Mutational analysis of an antibody Fv designed against FliT

The target was the flagellar protein FliT from Cyanophyceae, with the sequence: MLTSAQTSQLQHCLELARDITQHQEAIAQFTHLRDAIVQDEAAKTLIDGIWAEVLAARRSAAFWQQLSDVEKDVSERLAQNHVQLQQNYLRLMQEM

The starting Fv, numbered sequentially along each chain, was: VH: EVQLVESGGGLVQPGGSLRLSCAASGYTFSDYFDHWVRQAPGKGLEWIGGIIPVRGRTIFSPKFKGRFTISADTSKNTAYLQMNSLRAEDTAVYYCARTKPDMYIPYWGQGTLVTVSS VL: DIQMTQSPSSLSASVGDRVTITCRASSSVSYNVVHWYQQKPGKAPKLLIYSNSILQSGVPSRFSGSRSGTDFTLTISSLQPEDFATYYCQQGNLRATFGQGTKVEIK

Predicted starting complex, target first:
Amino acid sequence: MLTSAQTSQLQHCLELARDITQHQEAIAQFTHLRDAIVQDEAAKTLIDGIWAEVLAARRSAAFWQQLSDVEKDVSERLAQNHVQLQQNYLRLMQEM
Amino acid sequence: EVQLVESGGGLVQPGGSLRLSCAASGYTFSDYFDHWVRQAPGKGLEWIGGIIPVRGRTIFSPKFKGRFTISADTSKNTAYLQMNSLRAEDTAVYYCARTKPDMYIPYWGQGTLVTVSS
Amino acid sequence: DIQMTQSPSSLSASVGDRVTITCRASSSVSYNVVHWYQQKPGKAPKLLIYSNSILQSGVPSRFSGSRSGTDFTLTISSLQPEDFATYYCQQGNLRATFGQGTKVEIK
């Protein structure tokens, strides 16, 4: 059973994990929590492996978000170019 | 573990073309990102661009867009750098590097030398 | 569009010295972390520190990294003979941007 303090510390670790610039602190805080709960070294190794994958998944999500943001910016730029071409075409048609 | 071997470097005349290959072995995770990085003699590292092979997505440094293209063949676990209209300033050691999308460039090839000279 | 300005460009130091290398990013973004690489002549770069301060497996604890705003620092607490190399910072997971490098030489 986790104490109230340990539950709060876990929530803090999870919040740190969502910010990839805070992953050093996420590791430190999680290690402190792990040591308070687990004594078996094999279990510690397993839990550290899982935590590392949680942090890696958060970094991967950030990478894919950055790619999506770049694709949005490119799409918006292409849409503006299309509007300009349409306006140029309309002016040309009026001039014959 | 992951091993990367670049090939295709050599001497080429200005205005010429060259295709570099980066063959990977070992780890076969499907969502990895392959980078091309170059280093001119006595100079620092310069990122060219990269590709996510299974998605076909390429991302370029603005400096290299147009003259260089990046492609991949997932069945051969190989990435390619096609270089066109080569100039003397493109003389460099060209590295490939591979990472999972989640952070950094942990696996590097040995590099292949490209010399652009008359 | 982020530029990394690395300083100093070179330094001379003795075995046992504390060495500090700084990179400054041209702007601050929420996904902007820095990685540090060591490169010896004729070799590919080797990752030392990722996400500002996390040591890569097998890297000696004399290496450390830190961040203050857009300033990122690599520190070698006690320089060893095998540490004479060129060091690069790199930001970006999508568009990688390298600092120009810092050459650490024997004095």
């Amino acid at each position: 059973m986790l104490t109230s303090a340990q539950t709060s510390q876990l929530q803090h670790c999870l919040e740190l994990a969502r910010d990839i610039t805070q992953h050093q602190e996420a590791i430190a805080q999680f290690t402190h929590l792990r040591d308070a709960i687990v004594q078996d070294e094999a279990a510690k190794t397993l839990i550290d492996g899982i935590w590392a994958e949680v942090l890696a998944a958060r970094r991967s999500a950030a990478f894919w978000q950055q790619l999506s943001d770049v694709e949005k910016d490119v799409s918006e730029r292409l849409a503006q170019n299309h509007v300009q071409l349409q306006q140029n075409y309309l002016r040309l048609m009026q001039e014959m | 573990e992951v091993q990367l071997v670049e090939s295709g470097g050599g001497l080429v005349q200005p205005g010429g073309s060259l295709r570099l290959s980066c063959a990977a072995s070992g780890y076969t995770f499907s969502d990895y990102f392959d980078h091309w990085v170059r280093q001119a003699p006595g100079k620092g590292l310069e990122w060219i661009g990269g590709i996510i092979p299974v998605r076909g997505r390429t991302i370029f440094s603005p400096k290299f867009k147009g003259r260089f293209t990046i492609s991949a063949d997932t069945s051969k676990n190989t990435a390619y750098l096609q270089m066109n209209s080569l100039r003397a300033e493109d003389t460099a050691v060209y590295y490939c590097a591979r990472t999972k999308p989640d952070m950094y460039i942990p696996y590097w090839g040995q590099g292949t030398l490209v010399t652009v000279s008359s | 569009d982020i530029q990394m300005t690395q300083s100093p460009s070179s330094l001379s130091a003795s075995v046992g010295d504390r060495v500090t290398i700084t990179c400054r990013a041209s702007s601050s973004v929420s996904y902007n972390v820095v990685h540090w690489y060591q490169q010896k002549p004729g070799k590919a770069p080797k990752l030392l520190i990722y996400s500002n301060s996390i040591l890569q497996s097998g890297v000696p604890s004399r290496f450390s990294g830190s961040r203050s705003g857009t300033d990122f620092t690599l520190t070698i607490s006690s320089l060893q003979p095998e540490d004479f190399a060129t060091y690069y910072c790199q930001q970006g997971n999508l568009r990688a941007t390298f600092g120009q490098g810092t050459k650490v030489e024997i004095k």

All structures and binding outcomes below are computed predictions, with no experimental measurement behind them.

Round 1 tested VH F33V + VH D102T, and predicted binding was about as strong as in the starting design. In CDR-H1, the smaller Val33 still reached FliT Phe63. In CDR-H3, Asp102 had rested against FliT Ala56 and Arg59, with a backbone hydrogen bond to the latter, whereas Thr102 only grazed that area. A new contact between VL Tyr50 and FliT Arg59 may have offset the losses. The starting design remained the incumbent.

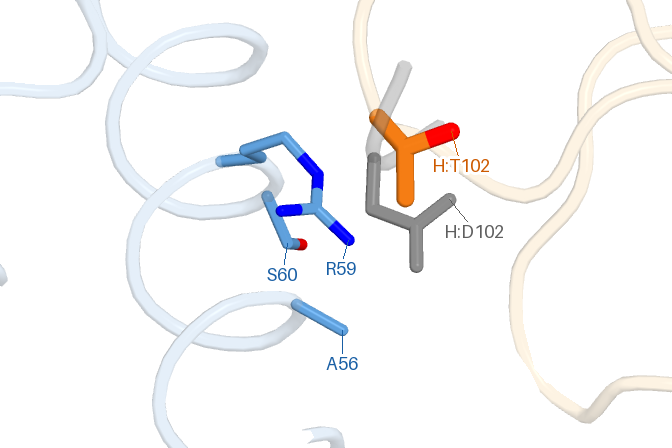
VH D102T beside FliT Ala56, Arg59 and Ser60, with the old side chain in gray, the new one in orange and target residues in blue. The close-ups each come from a single predicted structure, whose polar contacts are dashed; the text counts only contacts that most of the models share.

Round 2 modeled VH I52P + VL V33E, which appeared to impair binding. VH Ile52 had lain against FliT Phe63 and Trp64, and VL Val33 against FliT Ile20. The variant could not be placed reliably, so its contacts were unknown. Proline may have distorted CDR-H2, or glutamate may have put a charge against a nonpolar surface. Both were discarded.

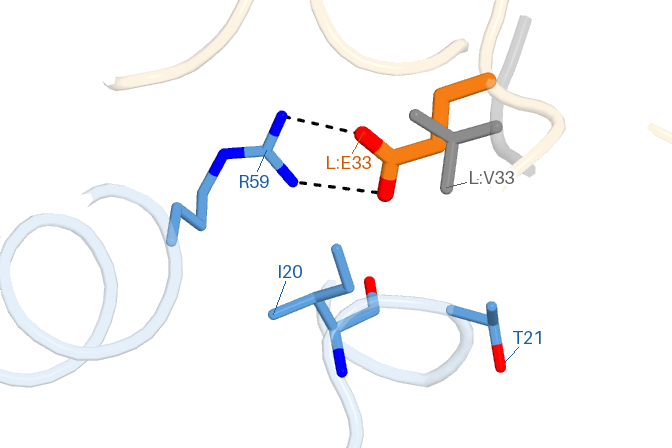
VL V33E with FliT Ile20, Thr21 and Arg59.

In round 3, with VL S30G + VL I54V, predicted binding held. Neither serine nor glycine at VL position 30 engaged the target consistently. In CDR-L2, Ile54 had covered FliT His23 and Gln24, while Val54 met Ile27 instead, apparently an even exchange. The incumbent was unchanged.

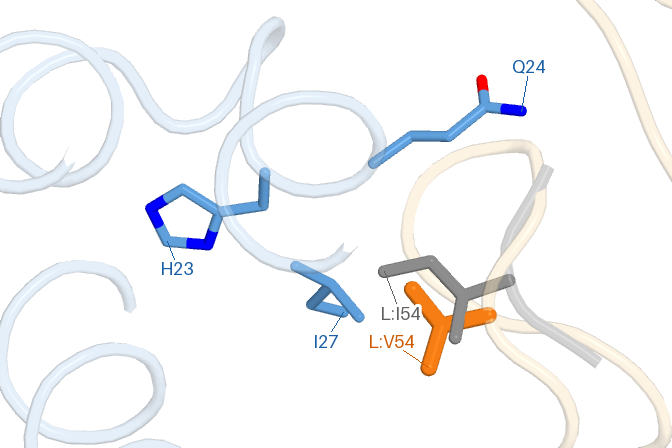
VL I54V with FliT His23, Gln24 and Ile27.

After VH I59M + VL S30Y in round 4, modeled binding was essentially unchanged. VH Met59 only brushed FliT Leu67, which Ile59 had contacted more fully. VL Tyr30 reached FliT Gln66, but its neighbor VL Tyr31 lost that same contact, so the added ring seemed merely to take over an existing role. Neither mutation was kept.

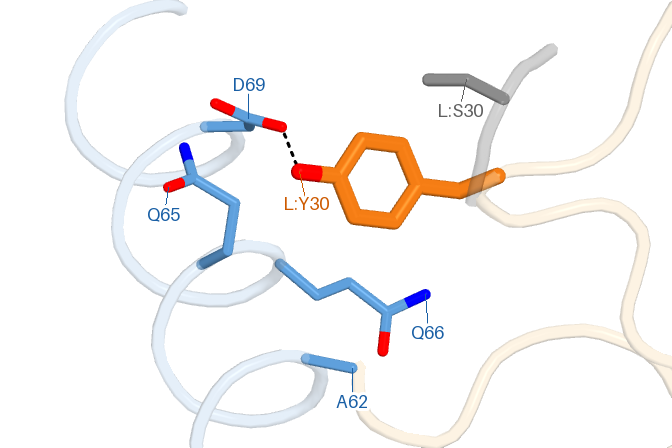
VL S30Y with FliT Ala62, Gln65, Gln66 and Asp69, the old binder superimposed on the new pose.

As a result of VH F33Y + VL V33L in round 5, predicted affinity rose. VH Tyr33 preserved the aromatic contact with FliT Phe63. The longer VL Leu33 kept FliT Ile20 and extended to Thr21, and VL Asn93 gained a hydrogen bond to FliT Gln66. Fuller coverage of the target loop was a plausible cause, although the two mutations were not separated. The variant became the incumbent.

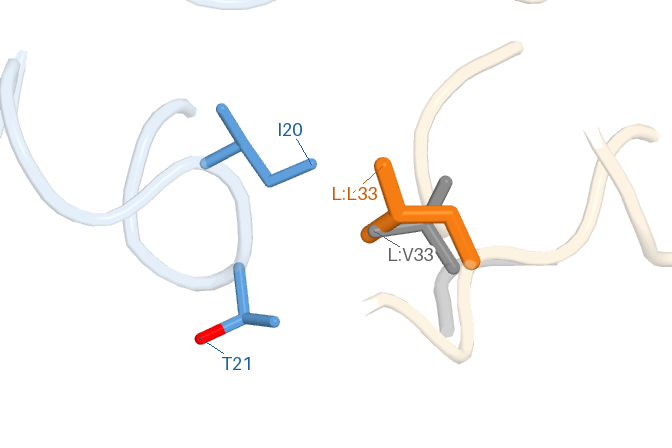
VL V33L with FliT Ile20 and Thr21.

Round 6 placed VH D31Y + VL L94W in CDR-H1 and CDR-L3, weakening predicted binding. VH Asp31 had bordered FliT Trp64, and VL Leu94 had sat against the helix face formed by FliT Phe63, Gln66, Leu67 and Val70. No dependable model of the complex emerged. Crowding by either large ring was possible, particularly at the already well-engaged VL position 94. The pair was rejected.

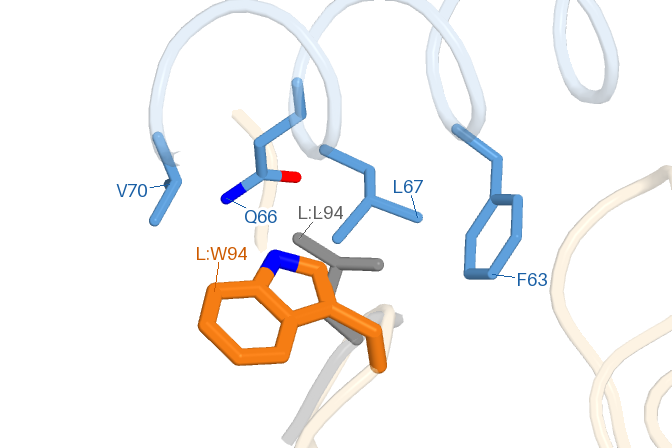
VL L94W with FliT Phe63, Gln66, Leu67 and Val70.

In the VH T99Q variant of round 7, the predicted association was stronger than in the incumbent. Thr99 had made no consistent contact, and Gln99 only just reached FliT Phe63. However, VH Asp102, further along CDR-H3, now formed a salt bridge with FliT Arg59. The benefit therefore seemed indirect, perhaps arising from a better-positioned loop. The mutation was carried forward.

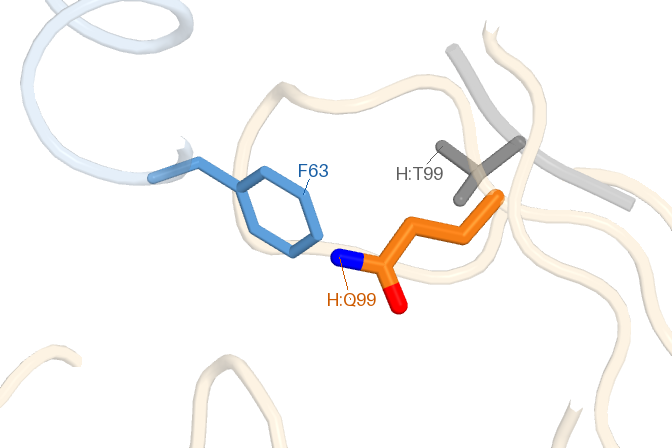
VH T99Q with FliT Phe63.

Round 8 modeled VL L33Q, which appeared to impair binding. Leu33 had covered FliT Ile20 and Thr21. Gln33 stayed on Ile20 and hydrogen-bonded to its backbone, but lost Thr21. An amide must shed water to enter an interface, and the new bond apparently did not repay that cost and the lost packing. This agreed with the glutamate result in round 2, and Leu33 was retained.

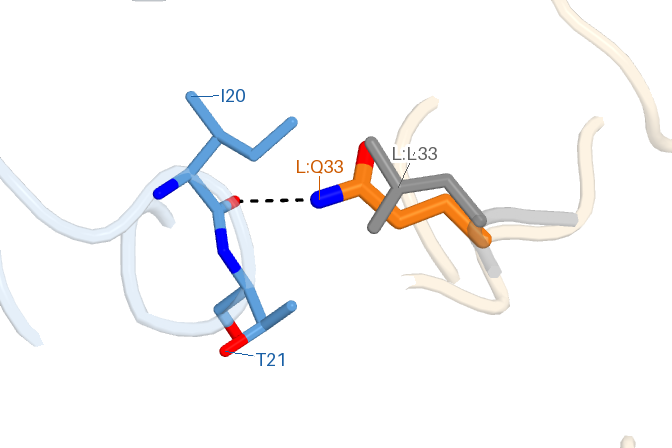
VL L33Q with FliT Ile20 and Thr21.

With VH R55F in round 9, predicted binding held steady. In the incumbent, this CDR-H2 arginine lay along FliT Trp64 and Leu67 and formed a salt bridge with Glu71. Phe55 kept only Trp64. Either the salt bridge contributed little or aromatic packing compensated for it. Arg55 stayed in place.

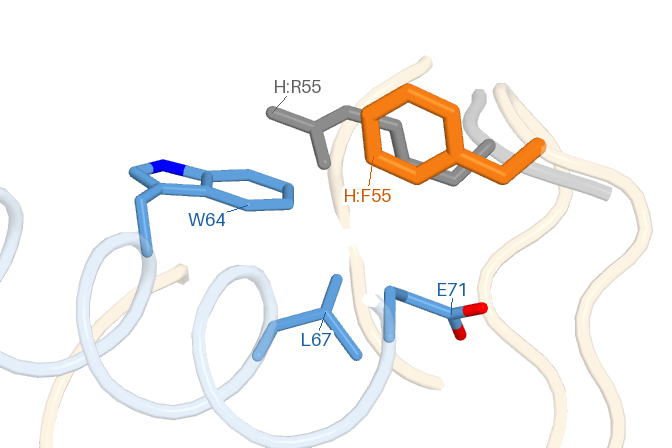
VH R55F with FliT Trp64, Leu67 and Glu71.

After VH I52V + VH M103L in round 10, modeled binding was improved. Val52 kept FliT Trp64 and Leu67 but gave up Phe63. Met103 had spanned FliT Ile20, Arg59, Ala62 and Phe63, whereas Leu103 contacted Phe63 alone. VH Arg57 gained FliT Leu67, and VL Ser53 lost its hydrogen bond to FliT Gln24. These mostly reduced contacts did not explain the gain, though more compact side chains may have fitted with less strain. Both mutations entered the incumbent.

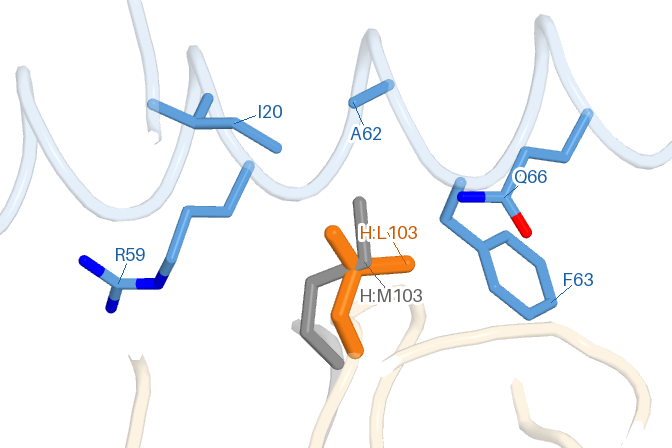
VH M103L with FliT Ile20, Arg59, Ala62, Phe63 and Gln66.

As a result of VL Y31G + VL S53K in round 11, predicted affinity was neither gained nor lost. Tyr31 had spanned FliT Ile20, Ala62 and Gln66, while Gly31 merely skimmed Thr21. Lys53 met FliT Gln24 as serine had, and VL Leu94 picked up FliT Val70. The tyrosine thus seemed less important than its footprint suggested, unless the other changes masked its loss. The pair was not adopted.

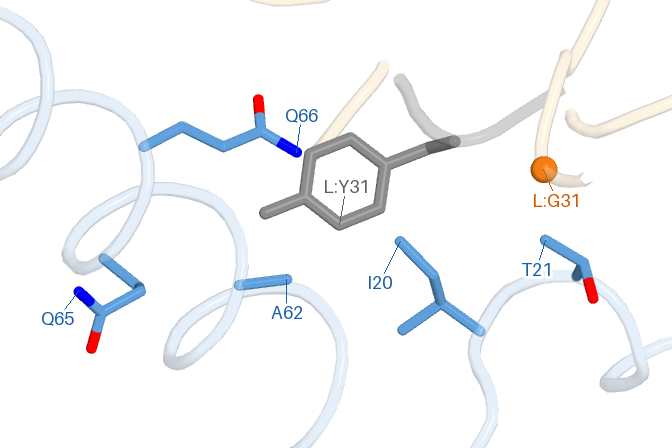
VL Y31G with FliT Ile20, Thr21, Ala62, Gln65 and Gln66.

Round 12 placed VH Y33F + VH D102F in CDR-H1 and CDR-H3, greatly weakening predicted binding. Tyr33 had contacted FliT Phe63, and Asp102 had paired with FliT Arg59. The variant's position on the target was too uncertain to interpret. Phenylalanine could not supply the negative charge for that salt bridge, a likely penalty, but removal of the tyrosine hydroxyl may also have contributed. The incumbent stood.

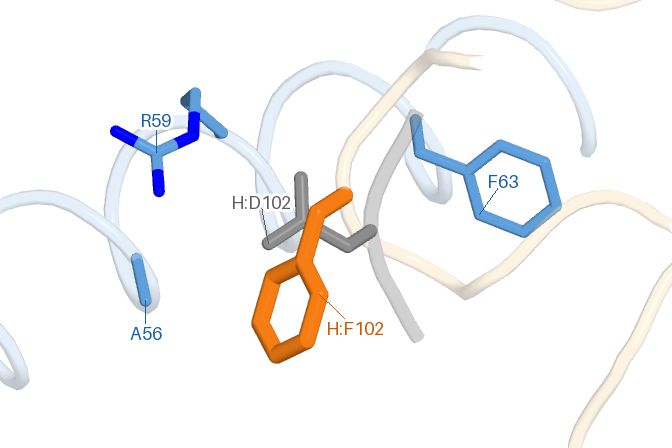
VH D102F with FliT Ala56, Arg59 and Phe63.

In the VH Y33F + VH V52I variant of round 13, the predicted association was weaker than in the incumbent. Both positions had reverted to their starting residues, yet Phe33 still met FliT Phe63 and Ile52 still met FliT Trp64 and Leu67. Contacts were even added, including a salt bridge from VH Arg57 to FliT Glu71, so they did not account for the decline. Tyr33 and Val52 were kept, supported as a pair but not individually.

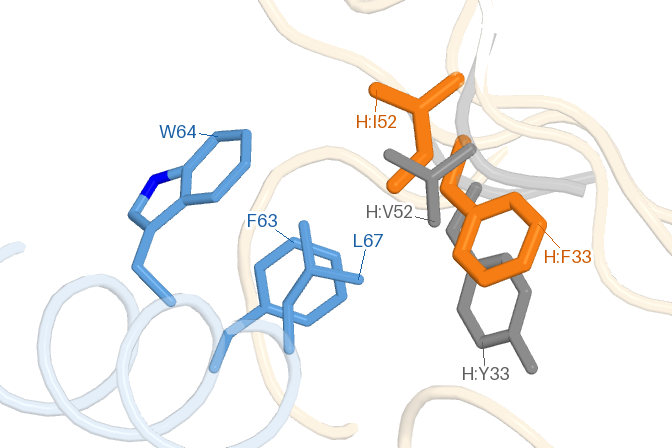
VH V52I and VH Y33F with FliT Phe63, Trp64 and Leu67.

Round 14 modeled VL S53R + VL L94T, which appeared to impair binding severely. Arg53 remained on FliT Gln24. Thr94 still touched FliT Phe63, Gln66 and Leu67, but lacked the backbone hydrogen bond that Leu94 had made with Gln66. Meanwhile, VH Val52 and VH Arg55 lost FliT Leu67, and the salt bridge to FliT Glu71 passed from VH Arg55 to VH Arg57. Because lysine had been tolerated at VL position 53, the shorter, more polar Thr94 was the likelier cause. Neither mutation was retained.

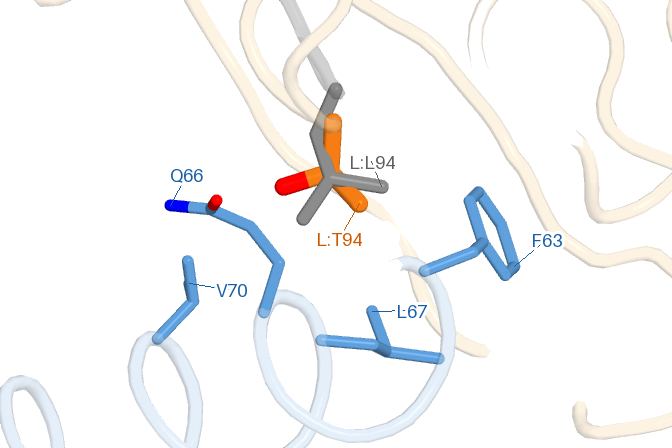
VL L94T with FliT Phe63, Gln66, Leu67 and Val70.

With VH I59H + VL N93K in round 15, predicted binding worsened. VH His59 traded a marginal contact with FliT Leu67 for one with Val70, and VL Lys93, like asparagine, only grazed FliT Gln66. Despite gains elsewhere, VH Val52 and VH Arg55 both lost FliT Trp64, and Arg55 also lost Leu67. Displacement of CDR-H2 from this hydrophobic patch may have been responsible, and the variant was dropped.

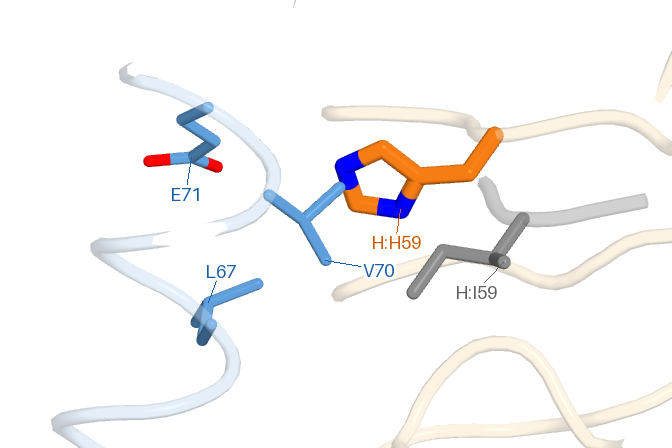
VH I59H with FliT Leu67, Val70 and Glu71.

After VH D102Y in round 16, modeled binding was reduced. Tyr102 lay against FliT Ala56 and Ser60 and made a backbone hydrogen bond with Arg59, but the salt bridge was gone. VH Pro101 also lost its backbone hydrogen bond to FliT Ser60, and VL Tyr31 lost FliT Ile20. Together with round 12, this suggested that a bulky neutral ring suited the site poorly. The small threonine had been tolerated in round 1, before the salt bridge formed. Asp102 was retained.

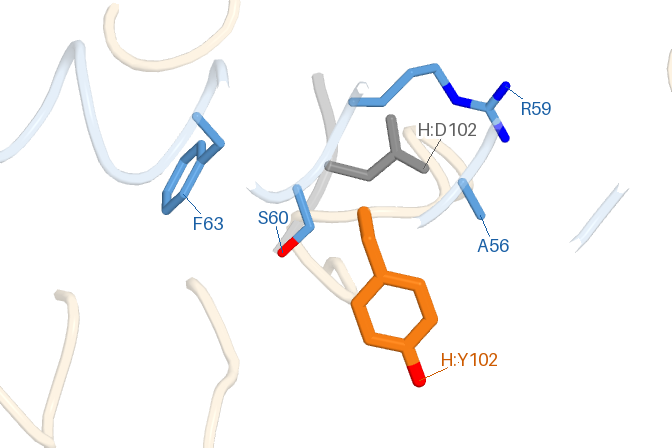
VH D102Y with FliT Ala56, Arg59, Ser60 and Phe63.

As a result of VL S30K + VL S53A in round 17, predicted affinity increased. Lys30, like serine, made no persistent contact, and Ala53 continued to rest on FliT Gln24, so the contacts offered no clear explanation. The Ser53 hydroxyl had lost its hydrogen bond in round 10, and removing it may have helped, as may longer-range electrostatics from the lysine. Both mutations were accepted.

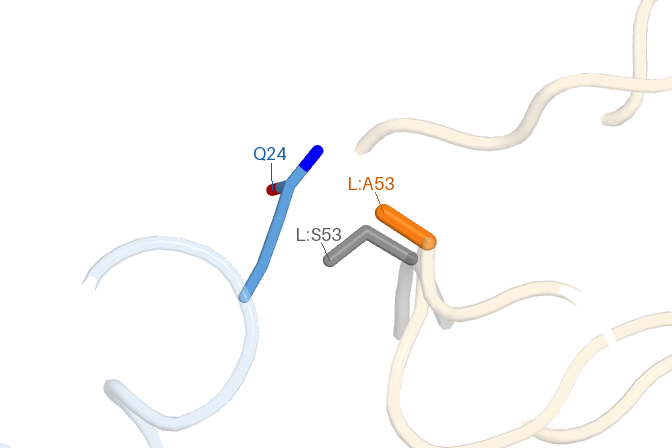
VL S53A with FliT Gln24.

This variant was the best overall and was predicted to bind far better than the starting design, with a confidently modeled interface. It carried VH F33Y + I52V + T99Q + M103L and VL S30K + V33L + S53A.

Its sequence was: VH: EVQLVESGGGLVQPGGSLRLSCAASGYTFSDYYDHWVRQAPGKGLEWIGGIVPVRGRTIFSPKFKGRFTISADTSKNTAYLQMNSLRAEDTAVYYCARQKPDLYIPYWGQGTLVTVSS VL: DIQMTQSPSSLSASVGDRVTITCRASSSVKYNLVHWYQQKPGKAPKLLIYSNAILQSGVPSRFSGSRSGTDFTLTISSLQPEDFATYYCQQGNLRATFGQGTKVEIK

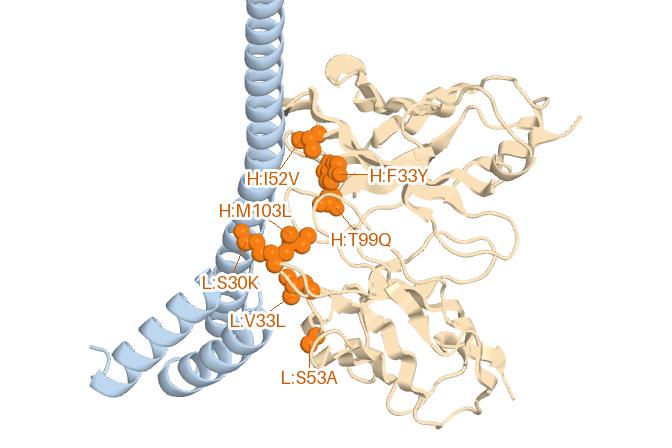
The final complex, with FliT in pale blue, the Fv in pale orange and side chains that differ from the start as orange spheres.

Overall, the predictions favored a binder that covered the hydrophobic helix face of FliT at Phe63, Trp64, Leu67 and Val70 with closely fitted side chains. VH Tyr33, VH Val52, VH Pro101 and VL Leu94 filled that role, with VH Leu103 nearby. At FliT Arg59 they favored a small acidic partner, VH Asp102, supported by VH Gln99. The FliT Ile20 and Thr21 loop was best served by the aliphatic VL Leu33, while VL Ala53 and VL Ile54 covered the adjacent helix around Gln24. VH position 55 and VL positions 30 and 31 appeared more permissive, and additional salt bridges to FliT Glu71 did not track with improvement.

The predictions disfavored aromatic rings at VH position 102 and polar or charged residues at VL position 33. Less certainly, because these came only from paired mutations, they also argued against proline at VH position 52 and against replacing VL Leu94 with a much larger or a smaller, polar side chain.